The binder covers a broad surface of a CheW-like domain-containing protein from unclassified Nitrosomonadales, where strands and loops mix hydrophobic patches with charged side chains. A 64-residue minibinder spans it with two helices and a long connecting loop. All structures and binding effects here are predicted by computation, not measured in a laboratory.

Target sequence: MAESNAWILDFGQHFTAAVGAREVLHLLDVHSTFLVPCTPKYCNSVVAWRDRLLPVMDMASRLGGMTQQAKFIAVVGYQQRRGEYPQFGALLLSSPPLQATVNDEQACKLPENAQVWNGLAMACFDFHGEAVPVLDINRLFNTAPISA

Starting binder: QSDSNKSRFARAIDKAEDTDLSKFDENDDDEDNLSVSIDSLKSPKAIRRYIRRFRRRFGGKYLQ

In silico complex, binder last:
């Protein structure tokens, strides 16, 4: 049976989504961020990692929730196309990532009450009775929200 | 293509399985990237360009 390894990320305010296990590169304490002037609250700062600056995204704020004080920062990586240099970003978390092993039998449709993830989710799975969207990290860091 | 039978669900989760992300960060001077080396921001001009790029990606449609 083919299994895939994922990290389930808790963005706070009941916003939860998953990424592939190799897409999370590091977990940082939230304390060393720098504000970028005149930017929206959902993505208004950068964090240092491995001599780089990465954009920091508050997913709860992006999805229409309120800003919360995060406890962790997940460094994530992605490629736009195979063979391109990787790009990196940072996601604010309210709790440590949860490791999950999932398979195709858990695949489900994104439920109507989770349509806020539409355009950001590329799959969804059932995990212990909860529908968990799988994030498209590339799209997340390359697409602004449409509605203000 | 022997791996093409992998489901869309598995591909969505495993999309970085064959990629060594740490190996490809050495030459990152693409002007569209927001993950940049700190050394690339040594001048006020470079910092202003980065902030403009950042704002263009996420911020330009929210200015009042």
């Amino acid at each position: 049976m083919a299994e895939s390894n994922a990290w389930i990320l808790d963005f706070g305010q009941h916003f939860t989504a998953a990424v592939g296990a190799r897409e999370v590169l590091h977990l940082l304490d939230v304390h060393s961020t720098f504000l970028v002037p005149c930017t929206p609250k959902y993505c208004n700062s950068v964090v240092a990692w491995r001599d780089r600056l990465l954009p920091v995204m508050d997913m709860a704020s992006r999805l229409g929730g309120m800003t919360q004080q995060a406890k962790f920062i997940a460094v994530v990586g992605y490629q736009q196309r195979r063979g391109e240099y990787p790009q990196f970003g940072a996601l604010l978390l309210s709790s440590p990532p949860l490791q999950a092993t999932v398979n195709d039998e858990q695949a489900c449709k994104l439920p109507e009450n989770a349509q806020v993830w539409n355009g950001l989710a590329m799959a969804c799975f059932d995990f212990h009775g909860e529908a968990v969207p799988v994030l498209d990290i590339n799209r997340l860091f390359n697409t602004a929200p449409i509605s203000a | 293509q022997s791996d093409s039978n992998k489901s869309r669900f598995a591909r969505a989760i495993d999309k970085a399985e064959d990629t060594d992300l740490s190996k490809f960060d050495e030459n990152d001077d693409d002007e569209d990237n927001l993950s940049v080396s700190i050394d690339s921001l040594k001048s006020p001009k470079a910092i202003r360009r980065y902030i403009r790029r950042f704002r263009r990606r996420f911020g330009g449609k929210y200015l009042q």

Every mutation is in the binder. Each variant is built on, and compared with, the best design so far, initially the starting binder.

## Variant 1: A10G and A16I

The binder bearing A10G and A16I is predicted to perform like the starting design. Position 10, in the first helix, only grazes the target either way. In the loop, Ile16 adds target Glu23 to alanine's contact with Arg22, but hydrogen bonds to target Ser4 and Gln79 disappear elsewhere. Neither mutation is kept.

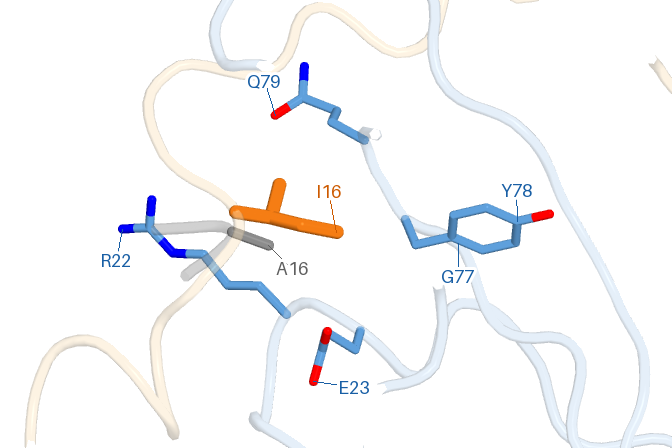
A16I beside target Arg22 and Glu23, with the old side chain gray, the new one orange and target residues blue. Each close-up shows one of several predicted models, with close polar atoms joined by dashes; the text follows the consensus of the predictions, so the two can differ.

## Variant 2: S35D

What S35D does to predicted binding is reduce it. Loop residue Ser35 hydrogen-bonds with target Arg52 and the Phe88 backbone. Aspartate preserves these bonds and adds a salt bridge to Arg52, yet is not retained. Perhaps partly burying a charge against target Leu54 and Phe88 costs more than the bridge repays.

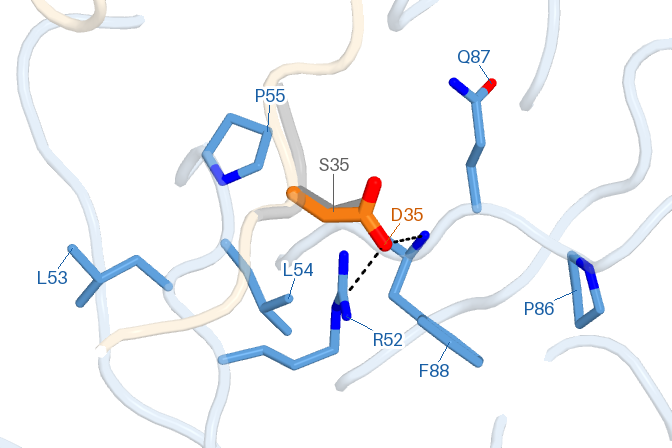
S35D with target Arg52, Leu54 and Phe88.

## Variant 3: F54R and R57T

The computed effect of F54R and R57T is strongly negative, and no reliable complex emerges. Originally, Phe54 in the second helix rests against target Val36, Cys43, Val46 and Pro55, while Arg57 hydrogen-bonds to target Phe141 and Asn142. Arginine seems ill suited to that hydrophobic patch, though either mutation could be responsible.

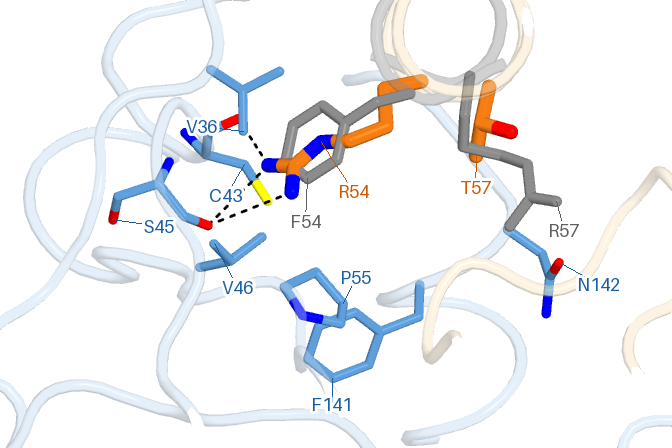
F54R and R57T near target Val46, Pro55 and Asn142.

## Variant 4: S35D and L41I

The binder with S35D and L41I underperforms the best design so far in the prediction. Asp35 again pairs with target Arg52, and loop residue Ile41 settles against target Leu53, which leucine only brushed. The added hydrophobic contact does not rescue the aspartate.

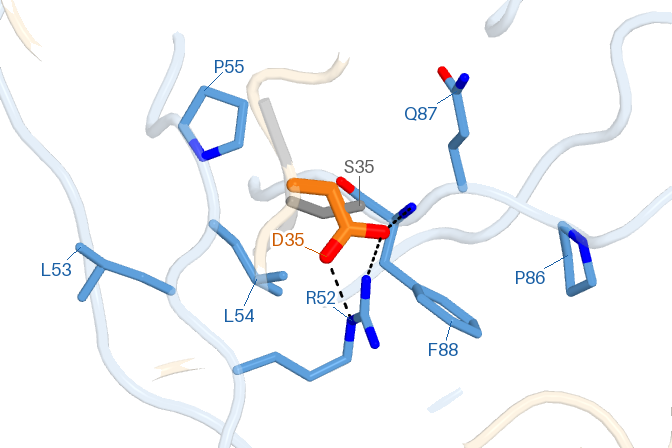
S35D among target Arg52, Leu53 and Phe88.

## Variant 5: D18T and R57E

Together, D18T and R57E reduce predicted binding. Thr18 gives up the loop's salt bridge to target Arg82. Glu57 trades hydrogen bonds with target Phe141 and Asn142 for bonds with Thr143. Either change could account for the decline.

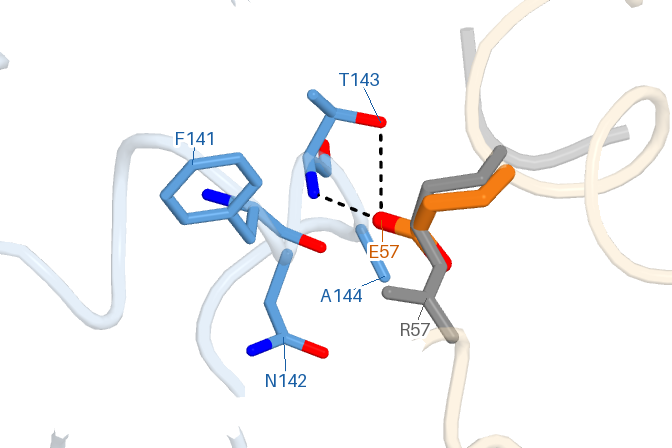
R57E beside target Phe141, Asn142 and Thr143.

## Variant 6: N27D and S35G

The effect of N27D and S35G on modelled binding is negative. In the loop, Asp27 loses asparagine's contact with target Tyr85. Gly35 keeps its backbone bond to target Arg52 but, lacking a side chain, lets go of Phe88. Both losses plausibly matter.

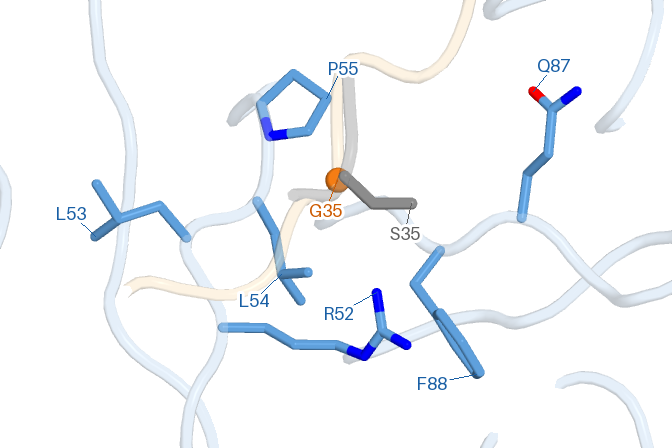
S35G near target Arg52 and Phe88.

## Variant 7: S35D and R55Y

The binder carrying S35D and R55Y is predicted to fall far below the best design so far, with no dependable placement on the target. Arg55, in the second helix, originally lies against target Cys38 and Thr39. S35D alone is less damaging, so tyrosine appears to compound the harm.

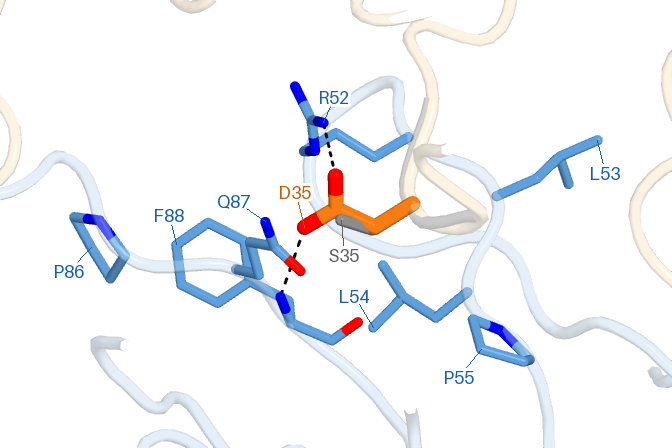
S35D with target Arg52, Gln87 and Phe88.

## Variant 8: S7H

What S7H does to computed binding is weaken it. Ser7, just before the first helix, hydrogen-bonds to target Asp104, whereas histidine finds no lasting partner. Binder Lys15 also loses its close fit against target Glu23 and Met122. A small hydroxyl probably suits this spot better than a ring.

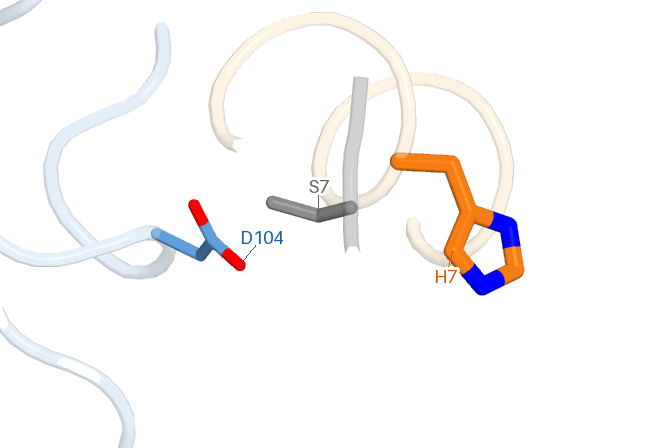
S7H beside target Asp104.

## Variant 9: Y62F

The predicted effect of Y62F is neutral. Near the binder's C-terminus, phenylalanine keeps tyrosine's contact with target Pro40 and adds Thr39. The hydroxyl seems dispensable, but removing it brings no clear benefit, so Tyr62 stays.

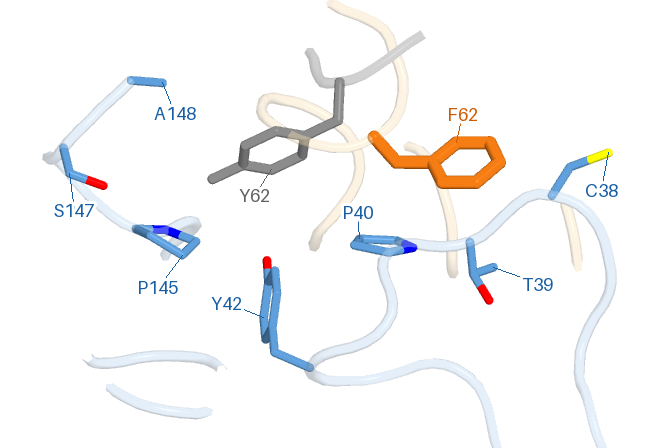
Y62F next to target Thr39 and Pro40.

## Variant 10: V36E and F58Q

The binder bearing V36E and F58Q is predicted to underperform badly, and its position becomes uncertain. Binder Val36, in the loop, had paired backbones with target Leu53. Phe58, in the second helix, had nestled among target Tyr42, Cys43, Met57 and Phe141. Polar glutamine probably replaces that ring poorly, although the glutamate may share the blame.

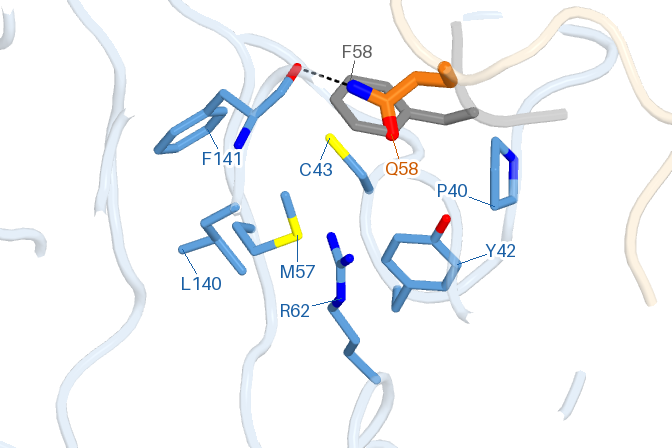
F58Q among target Tyr42, Cys43, Met57 and Phe141.

## Variant 11: L34V and R55L

The L34V and R55L pair reduces predicted binding and yields no trustworthy complex. Shorter side chains replace loop residue Leu34, which touches target Pro55, and Arg55, which reaches target Cys38 and Thr39. Lost reach is a possible cause, but new contacts cannot be assessed.

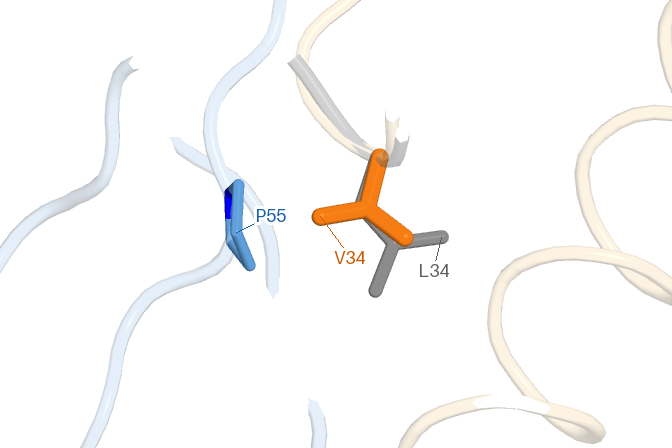
L34V near target Pro55.

## Variant 12: S35A and R55Y

The modelled effect of S35A and R55Y is negative. Ala35 still touches target Phe88 but cannot hydrogen-bond to its backbone as serine does. Tyr55 merely skims target Cys38 and leaves Thr39. Both sites give something up, so the cause remains unassigned.

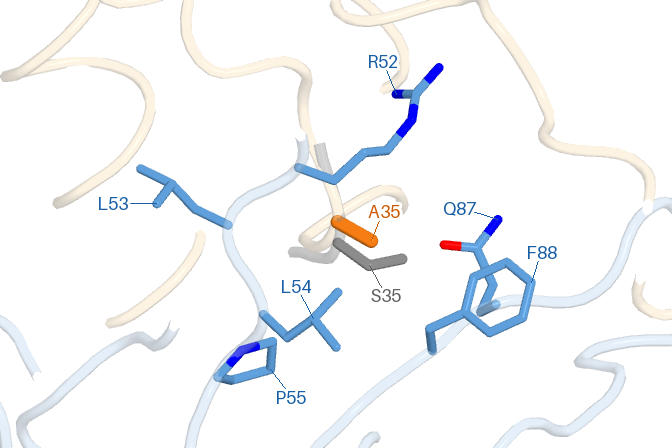
S35A with target Arg52 and Phe88.

## Variant 13: V36D

The binder with V36D is predicted to trail the best design so far. Its backbone bond to target Leu53 survives, and the contacts offer no clear explanation. A negative charge may be unwelcome beside that leucine, which would also fit the V36E variant.

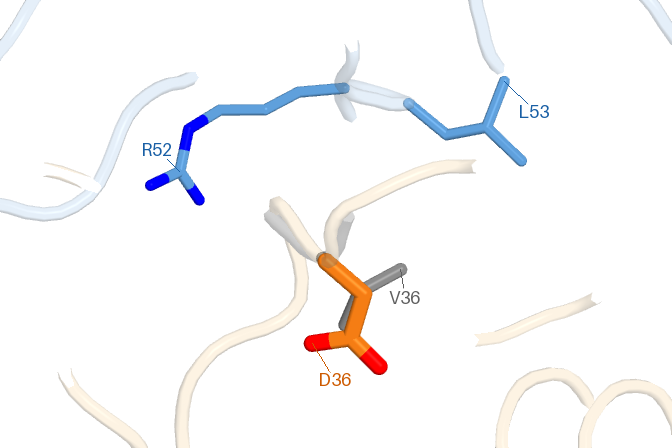
V36D beside target Arg52 and Leu53.

## Variant 14: L21Y and V36P

What L21Y and V36P do to predicted binding is improve it, and both are carried forward. In the loop, Tyr21 occupies leucine's site against target Leu25, Gly77 and Pro86. Pro36 keeps the backbone bond to target Leu53, which binder Leu41 now also contacts. The aromatic ring may fill its site better, or proline may stiffen the loop; this variant cannot separate them.

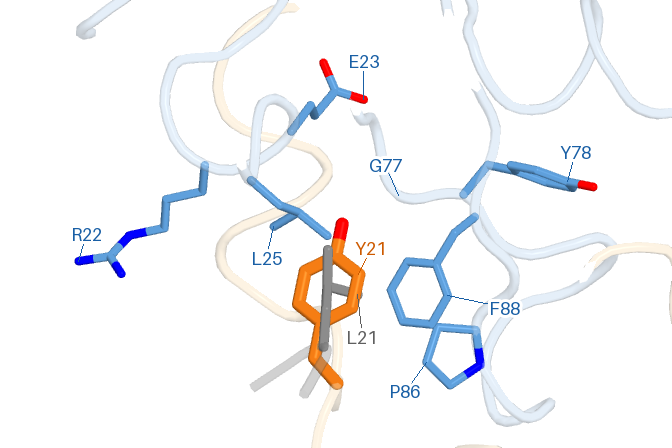
L21Y among target Leu25, Gly77 and Pro86.

## Variant 15: S35N

The computed effect of S35N is positive, making this the best design so far. Asparagine retains serine's bonds to target Arg52 and Phe88 and adds one to the Leu53 backbone. It resembles aspartate in size but is neutral and can donate hydrogen bonds, which may explain their different outcomes, although the surrounding binder has also changed.

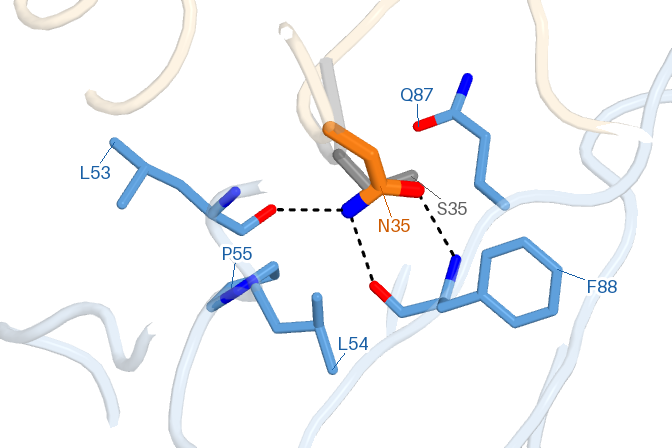
S35N with target Leu53, Gln87 and Phe88.

## Variant 16: T19I and Y21F

The binder bearing T19I and Y21F is predicted to outperform the best design so far, and both mutations are kept. Loop residue Ile19 stays against target Gln79, leaves Pro86 and gains a backbone bond to Arg22. Phe21 adds target Tyr78 to tyrosine's contacts, which by now include Phe88. Greater hydrophobicity may help, but neither mutation earns the credit alone.

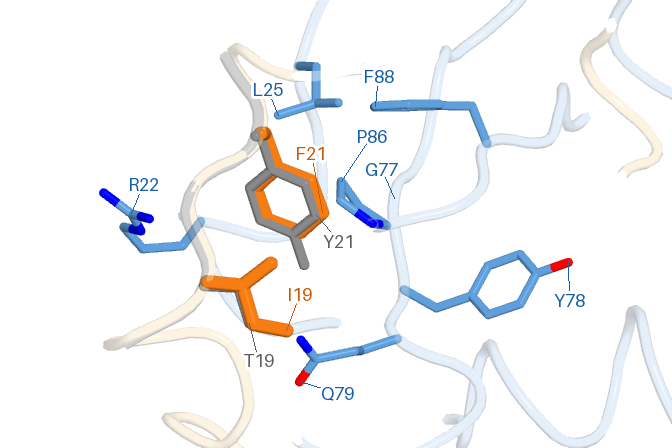
T19I and Y21F near target Arg22, Tyr78, Gln79 and Phe88.

## Variant 17: Q1S and D25S

Q1S and D25S do essentially nothing to predicted binding, and neither is adopted. Position 1 stays clear of the target. In the loop, Ser25 reproduces aspartate's contact with target Tyr85 and its backbone bond to Arg52, suggesting that the charge matters little.

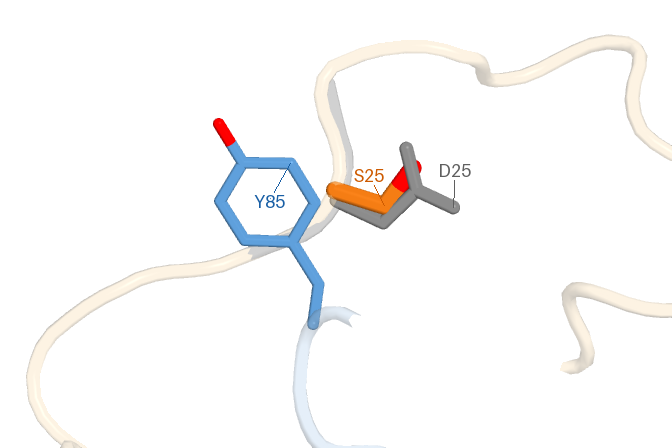
D25S beside target Tyr85.

## Variant 18: F21A

The predicted effect of F21A is negative. Alanine gains a backbone bond to target Arg50 but loses all the ring's contacts. Binder Ile19 shifts onto target Leu25 and Gly77, apparently without making up the loss. This single mutation supports the value of bulk at position 21.

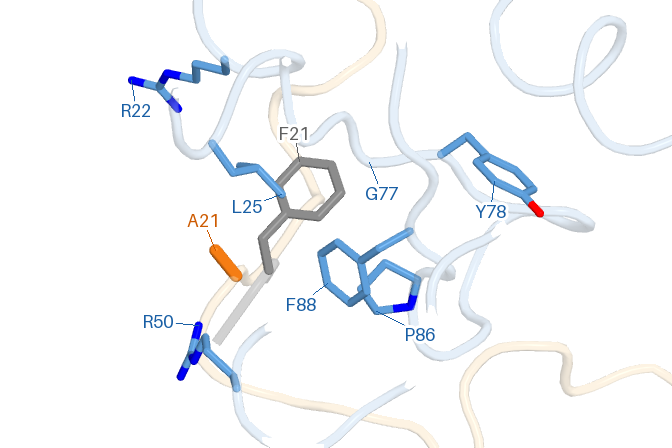
F21A among target Leu25, Arg50, Tyr78 and Phe88.

## What the target wants

The best design overall is variant 16, carrying T19I, L21F, S35N and V36P. It is predicted to bind far better than the starting design, with a confidently modelled interface.

Final binder: QSDSNKSRFARAIDKAEDIDFSKFDENDDDEDNLNPSIDSLKSPKAIRRYIRRFRRRFGGKYLQ

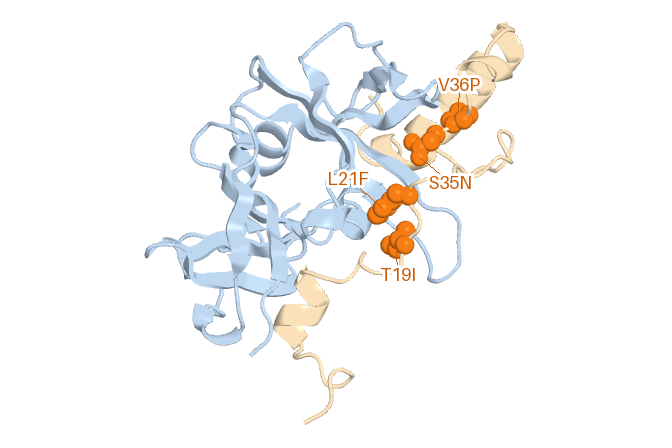
The final complex, with the target pale blue, the binder pale orange and side chains that differ from the start as orange spheres.

In the binder's loop, the predictions favor a large hydrophobic residue at 21, facing target Leu25, Tyr78 and Phe88, with phenylalanine alongside Ile19 the best combination tried. Position 35 favors a neutral hydrogen-bonding side chain, especially asparagine, to engage the target backbone. Position 36 accommodates proline while maintaining its backbone bond to target Leu53.

In the second helix, the predictions favor retaining Phe54 and Phe58 on the hydrophobic patch around target Cys43 and Pro55, supported by Arg55 and Arg57, although these were only changed in pairs. At the other end, Ser7 suits target Asp104, and Phe9, never mutated, rests against target Val102 and Phe125. Positions 1, 25 and 62 tolerate the substitutions tried.

The predictions argue against acidic residues at 35 and 36, histidine at 7, a small side chain at 21 and, less certainly, polar replacements for the second helix's phenylalanines.